Interviewer: The target is a bacterial antitoxin SocA-like Panacea domain-containing protein: MTARPIQIAEYILSECKKRWPEQAVSTMKLQKLLYYAQAWSLVWDSTELFEEDFQAWANGPVLPELYQMHRGRYKVDDQWAAAHREASGFPPFIPSTEQGETLDSVIEFYGPRSAQWLSDLTHKEQPWIEARRDCGPLERSNEVITKDSMYEYYDSLA

The starting antibody Fv has heavy (HC) and light (LC) chains, each numbered sequentially: VH: QVQLVQSGAEVKKPGSSVKVSCKASGGSIRDYLYSWVRQAPGQGLEWMGGIILADDWTNYAQKFQGRVTITADESTSTAYMELSSLRSEDTAVYYCARDPDDDDDEDDPLILGLAIWGQGTTVTVSS VL: QSALTQPASVSASPGQSITISCTGTSSDDDLIDDVSWYQQHPGKAPKLLIFDVNKRPSGVSHRFSGSKSGNTASLTISGLQAEDEADYYCSSTYGFETWVFGTGTKVTVL

In silico complex, binder last:
Amino acid sequence: MTARPIQIAEYILSECKKRWPEQAVSTMKLQKLLYYAQAWSLVWDSTELFEEDFQAWANGPVLPELYQMHRGRYKVDDQWAAAHREASGFPPFIPSTEQGETLDSVIEFYGPRSAQWLSDLTHKEQPWIEARRDCGPLERSNEVITKDSMYEYYDSLA
Amino acid sequence: QVQLVQSGAEVKKPGSSVKVSCKASGGSIRDYLYSWVRQAPGQGLEWMGGIILADDWTNYAQKFQGRVTITADESTSTAYMELSSLRSEDTAVYYCARDPDDDDDEDDPLILGLAIWGQGTTVTVSS
Amino acid sequence: QSALTQPASVSASPGQSITISCTGTSSDDDLIDDVSWYQQHPGKAPKLLIFDVNKRPSGVSHRFSGSKSGNTASLTISGLQAEDEADYYCSSTYGFETWVFGTGTKVTVL
Repeated sequence: MTARPIQIAEYILSECKKRWPEQAVSTMKLQKLLYYAQAWSLVWDSTELFEEDFQAWANGPVLPELYQMHRGRYKVDDQWAAAHREASGFPPFIPSTEQGETLDSVIEFYGPRSAQWLSDLTHKEQPWIEARRDCGPLERSNEVITKDSMYEYYDSLA
Repeated sequence: QVQLVQSGAEVKKPGSSVKVSCKASGGSIRDYLYSWVRQAPGQGLEWMGGIILADDWTNYAQKFQGRVTITADESTSTAYMELSSLRSEDTAVYYCARDPDDDDDEDDPLILGLAIWGQGTTVTVSS
Repeated sequence: QSALTQPASVSASPGQSITISCTGTSSDDDLIDDVSWYQQHPGKAPKLLIFDVNKRPSGVSHRFSGSKSGNTASLTISGLQAEDEADYYCSSTYGFETWVFGTGTKVTVL
């Protein structure tokens, strides 16, 4: 059974707190960490973490449903995520061994980076670029970044 | 409570630059969004850009892209906005603003909104 | 496209209620995502009245309320008082892409 983005968000935020207890996680950074978590889950684990698709917003990939949960906040933590998960009736995410290894690698590599560094990285990568082909650089777009596009690109890097 | 104290009024010639400072007293500058908003005489509010120092994140309104630079210095708790190639239509009051101070660890994280404003800095551009 | 459109002015007598609209001018038919409202008296910095569509900061009178319906946010001032005579601005952002203020509304208490 696939998880929901809020369940994965809680896990990532909890793991980031363990590694960097003095750092808050911005909502922009959380969105990017979820993007790379999904991307590498598709490649390394041959499965999606969640069914929801990212959209190619001007500042990088965003999950609109998760955006609605963090509206009006610049920073979030695992307690915020747990509250939203519980209100929606979902259990905590418990990764398989393979999922745990994938998420550890994603958090170790991307987690120390700034939200802007991550946003800039997505702007250089084909999944976001292709979804924005008909857009100006700052133009608003709700175009979906497909899982197939993500798999194709990030598998080529593996 | 956090207070934002801005640098004093400036008179500038067209083509020059201005750098306005915004010192945060009683709080950290690192983990909050600091925005710059201007208001020309008799006109509305105009967001220019903002910075979150902890995320190394800046964002500028398209109108000001290429002319505005927003920075912050954690050691002095001071944000800066520099506007270059000044024109007469840049005559305005320039405000810094940020989200609420969270001095106590509350159950909720930071709540967005420009709740804390500096007193404003009048910049006059005339020849 | 970025401007949030507000009526230029609204007036009413003391004790009445008024509503100020704020409508997105983008091509998107969806609601404005988050909305804050600011009050500004002449010569002073703006004051935050409402954030996240309908939430009041501590110290803001319950006479101020916010709502959203469709692509329009609204600020309602009930029990209008003389000190409510000021300029009012809405503000919104679309997921950190842009941050915009509305065109502003002058409220006059008759």

Designer: Every structure and outcome here comes from a model's prediction, not from measurement.

Interviewer: What happens with HC D31->N and LC Y94->L?

Designer: The mutant is a poorer predicted binder. Originally, HC D31 makes a backbone hydrogen bond with target K75, and LC Y94 lies against target R140. The model cannot place the mutant reliably, so the cause is unclear.

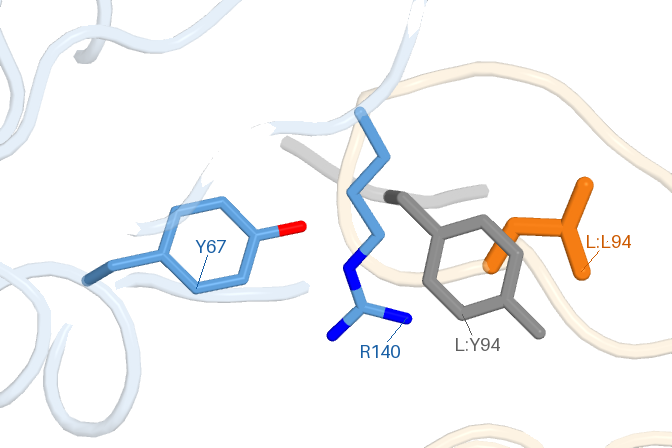
LC Y94->L near target Y67 and R140, with the old side chain gray, the new one orange and target residues blue. Here and below, any dashes link polar atoms that lie close in one sampled model; only those that persist from model to model count as bonds in the text.

Interviewer: And HC W57->V with LC E97->M?

Designer: Predicted binding is about the same. Valine keeps the tryptophan's contact with target M28 and trades Q116 for A115, while methionine loses the glutamate's contact with target A58. A new salt bridge between HC D108 and target R73 may compensate.

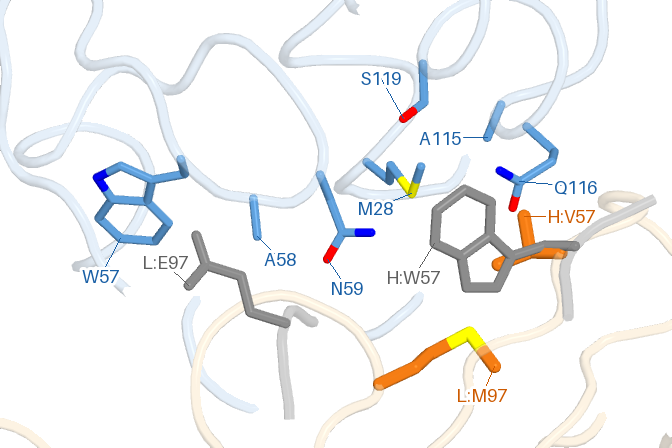
HC W57->V and LC E97->M near target M28, A58, A115 and Q116.

Interviewer: What about HC I111->L with LC E97->D?

Designer: The model sees little difference. Leucine only grazes target G72 and R73. The aspartate leaves target A58 to touch M28 and hydrogen-bond with N59, apparently an even exchange.

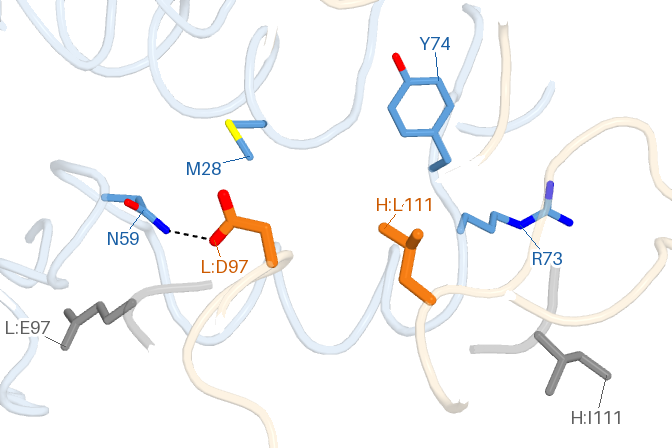
LC E97->D and HC I111->L near target M28, N59 and R73, with the old binder overlaid on the new pose.

Interviewer: HC L112->I and LC S26->T?

Designer: It is about as likely to bind, by the model. Isoleucine covers target G72, R73 and Y74 as leucine does, adding a backbone hydrogen bond with G72 to no evident benefit. Neither residue at LC 26 holds a contact.

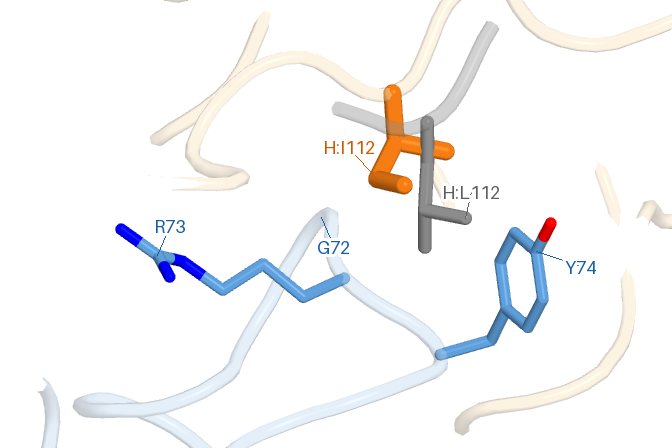
HC L112->I beside target G72, R73 and Y74.

Interviewer: How do HC P100->S and HC L112->E fare?

Designer: The prediction stays level, so the start remains the working design. HC 100 has no stable contact either way, and glutamate gives up leucine's packing on target G72 through Y74. HC P109 and I111 pick up target K75 and G72 respectively, suggesting that the loop adapts.

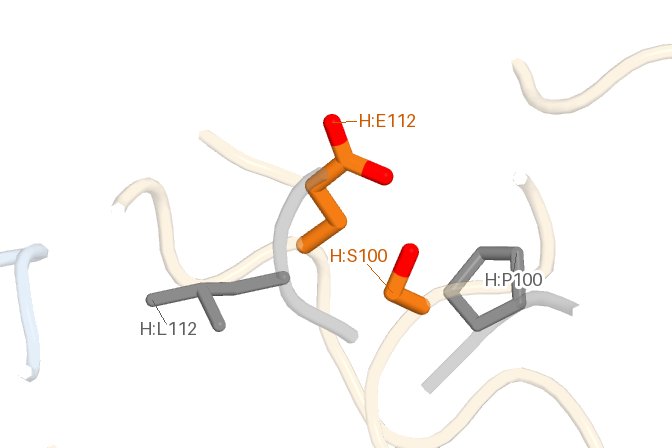
HC L112->E and HC P100->S, with the old binder overlaid on the new pose.

Interviewer: And HC L33->Y with HC L112->P?

Designer: This is a better predicted binder and becomes the working design. Tyrosine stays against target Y74, while proline keeps only target R73. HC L110 now engages target R73 and V76, and LC D34 meets target R71. Proline's rigidity may shape CDR-H3 favorably, but neither mutation is isolated.

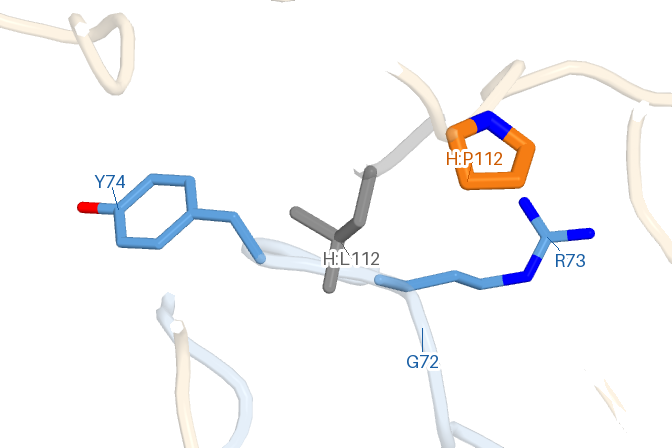
HC L112->P beside target G72, R73 and Y74.

Interviewer: What comes of HC D102->H and LC L31->K?

Designer: The model finds binding less likely, and offers no dependable structure. Histidine replaces an aspartate paired with target K75, and lysine replaces a leucine that brushes target R71. Removing negative charge and adding positive charge plausibly suits this basic patch poorly.

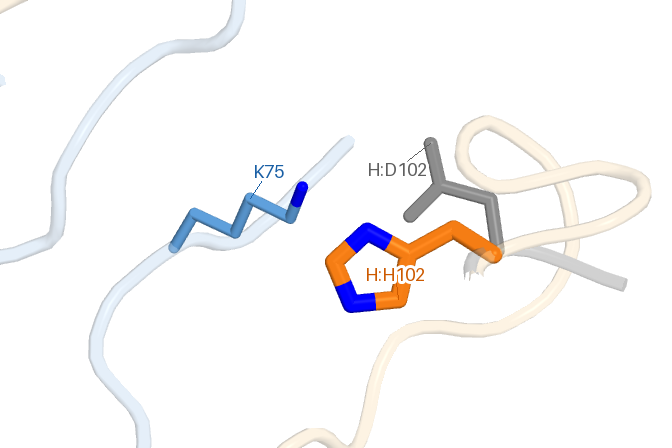
HC D102->H near target K75, with the mutant overlaid on the earlier pose.

Interviewer: HC D55->E with HC D108->Y?

Designer: Binding is more likely, by the model, and both join the working design. The longer glutamate keeps its hydrogen bond to target S26, now packs against it too, and hydrogen-bonds to the target backbone at A115 and Q116. LC E97 also reaches the backbone of target R73 and Y74. These gains may outweigh HC 108 losing its salt bridge to target R73.

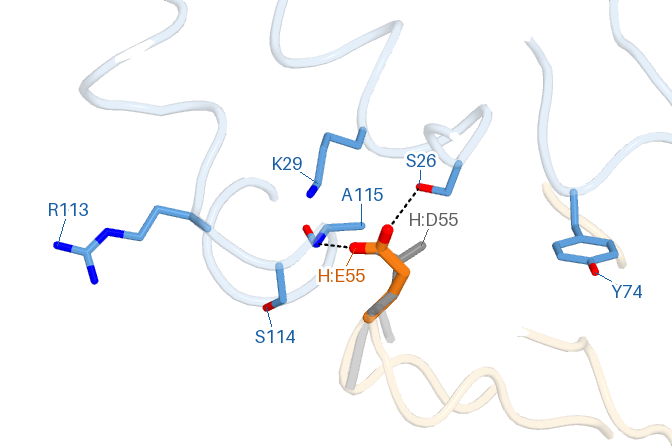
HC D55->E near target S26, K29, S114 and A115.

Interviewer: How about HC I52->V and HC D99->Y?

Designer: That gives a far poorer predicted binder. Valine still touches target Y74, but tyrosine loses the aspartate's hydrogen bond to that residue and hardly contacts it. The binder shifts, breaking the contacts of HC Y33, D102 and L110 with target Y74, K75 and R73. A bulky ring at HC 99 is the likelier cause, though valine may contribute.

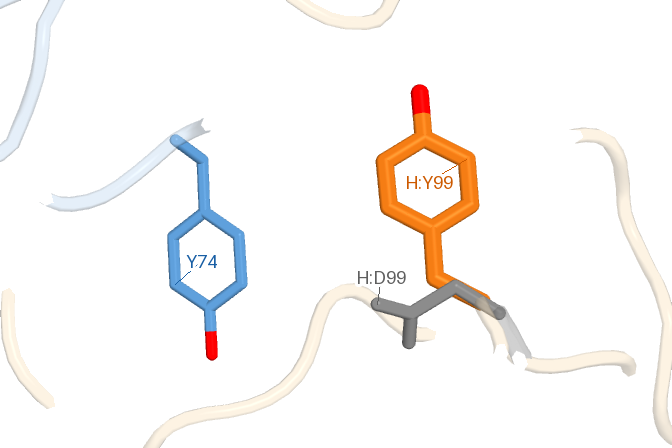
HC D99->Y near target Y74, with the old binder overlaid on the new pose.

Interviewer: What does LC F96->E do alone?

Designer: It makes a better predicted binder, and is kept. Phenylalanine contacts target T27, M28, Q31, V62 and H70, whereas glutamate rests on target W57. LC T93 gains a hydrogen bond to target Y67 and HC Q65 meets target L138, though hydrogen bonds to target R73 and Y74 disappear. Nearby target K32 may favor an acid, but this structure shows no salt bridge between them.

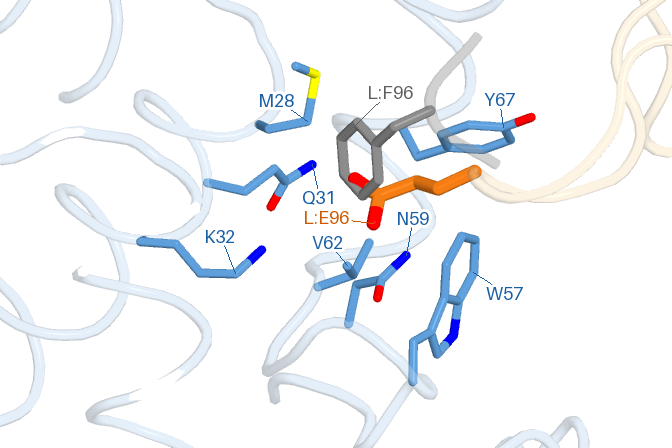
LC F96->E among target M28, K32, W57 and V62.

Interviewer: And HC E55->D with HC P112->F?

Designer: The mutant is far less likely to bind, by the model. Aspartate keeps the hydrogen bonds but stops packing on target S26, phenylalanine spreads over target G72 through Y74, and LC T93 loses its bond to target Y67. These modest changes do not explain so large a drop.

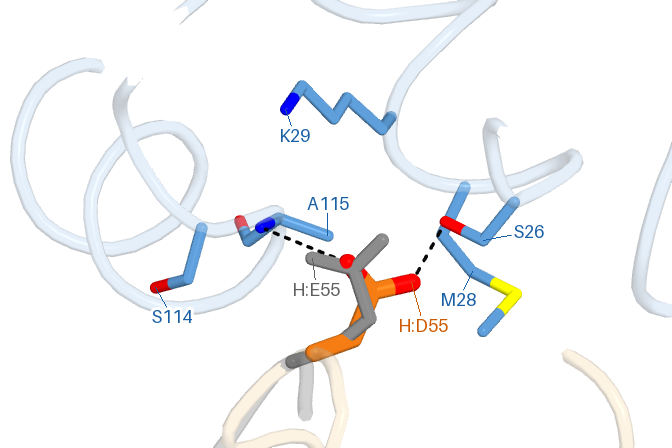
HC E55->D near target S26, M28, K29 and A115.

Interviewer: What about LC G95->S?

Designer: It is a poorer predicted binder. The backbone hydrogen bond to target Y67 survives and LC E97 meets target M28, but neighboring LC Y94 no longer packs against target R140. The loop may need glycine's small size or flexibility to position that tyrosine.

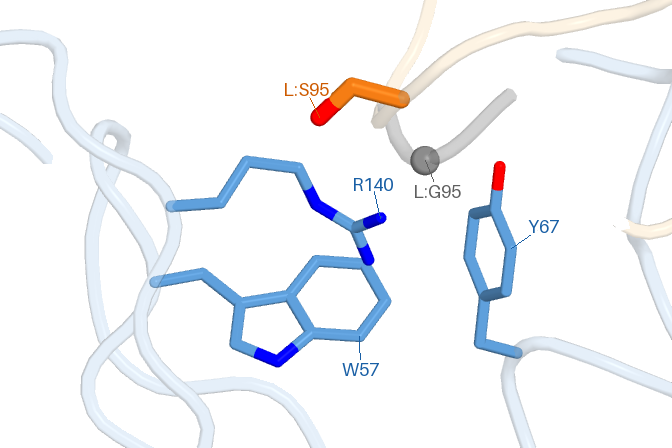
LC G95->S near target W57, Y67 and R140.

Interviewer: HC I52->M and LC D30->G?

Designer: The model finds this far more likely to bind, making it the working design. Flexible, unbranched methionine reaches target S26 and K75 instead of Y74. Glycine makes a backbone hydrogen bond to target R71, where aspartate has no lasting contact. HC E55 also gains target K29, and HC L110 engages target R73 and W80. Either mutation, or both, could be responsible.

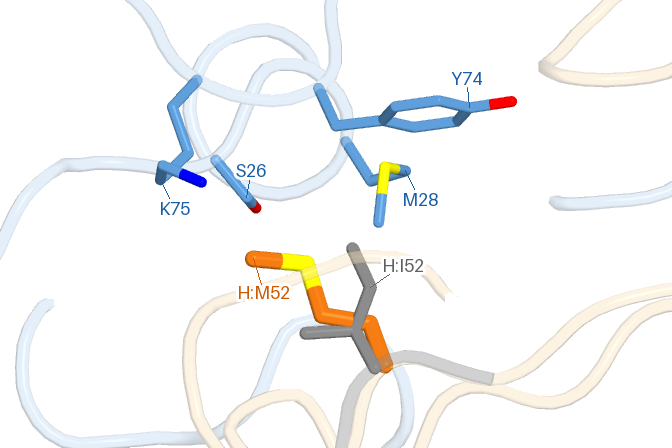
HC I52->M among target S26, M28, Y74 and K75.

Interviewer: How do LC T93->D and LC E96->Q fare?

Designer: They yield a much poorer predicted binder. In the working design, LC E96 now forms a salt bridge with target K32, which neutral glutamine cannot. Aspartate loses threonine's side-chain hydrogen bond to target R71. The binder shifts, and HC L110 leaves target R73 and W80. Glutamine's new contacts with target Y67, R140 and N142 apparently cannot compensate.

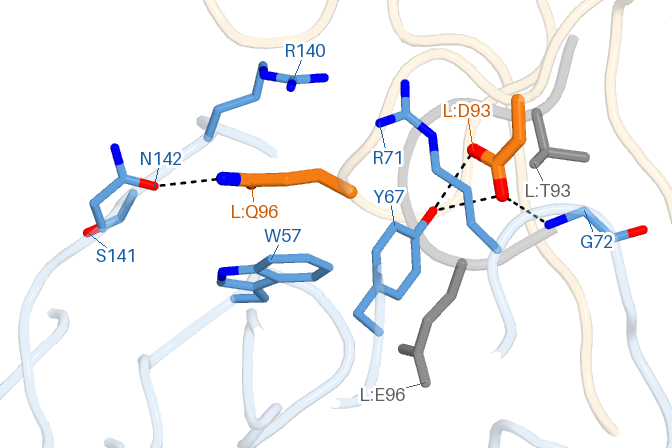
LC E96->Q and LC T93->D near target W57, Y67, R71 and R140, with the old binder overlaid on the new pose.

Interviewer: And HC D31->Y with HC Y32->M?

Designer: Binding becomes less likely, by the model. HC 31 exchanges its backbone hydrogen bond with target K75 for packing on Q23 and A24, while HC 32 only skims target K75 either way. HC M52 also leaves that lysine, and HC W57 loses target N59 and A115. Those losses may outweigh a new salt bridge between HC E55 and target K29.

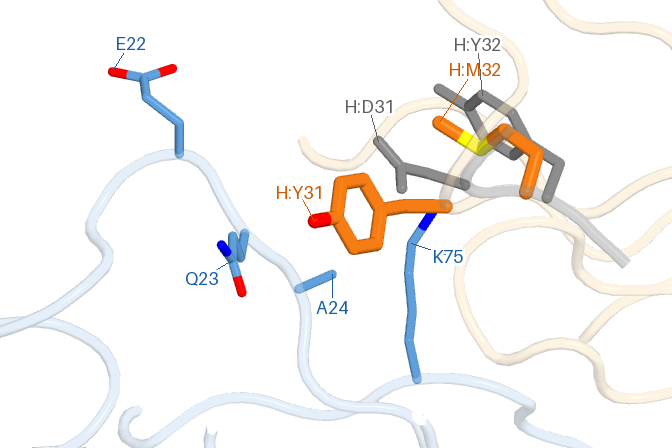
HC D31->Y and HC Y32->M near target Q23, A24 and K75.

Interviewer: Which design is best overall?

Designer: The one carrying HC L33->Y, I52->M, D55->E, D108->Y and L112->P, with LC D30->G and F96->E. It is a far better predicted binder than the start, with a confidently modelled interface: VH: QVQLVQSGAEVKKPGSSVKVSCKASGGSIRDYYYSWVRQAPGQGLEWMGGIMLAEDWTNYAQKFQGRVTITADESTSTAYMELSSLRSEDTAVYYCARDPDDDDDEDYPLIPGLAIWGQGTTVTVSS VL: QSALTQPASVSASPGQSITISCTGTSSDDGLIDDVSWYQQHPGKAPKLLIFDVNKRPSGVSHRFSGSKSGNTASLTISGLQAEDEADYYCSSTYGEETWVFGTGTKVTVL

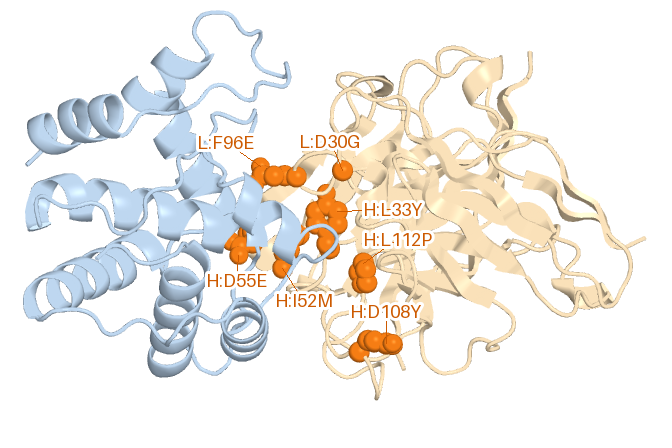
The final complex, with the target pale blue, the binder pale orange and side chains that differ from the start as orange spheres.

Interviewer: What does this target want from a binder?

Designer: The predictions favor well-placed acids facing its basic residues: LC D34 at target R71, LC D52 at target R73, HC D99 at target K75 and LC E96 at target K32. They favor long side chains, HC M52 and E55, around target S26, and backbone hydrogen bonds from LC G30 and G95 to target R71 and Y67, supported by LC T93's hydroxyl. Rings supply packing: HC Y33 on target Y74, HC P112 on target G72 and R73, and LC Y94 on target R140.

They disfavor serine at LC 95 and phenylalanine at LC 96. Less certainly, since these mutations come in pairs, they argue against glutamine at LC 96, lysine near target R71, and bulky aromatics at HC 31, 99 or 112.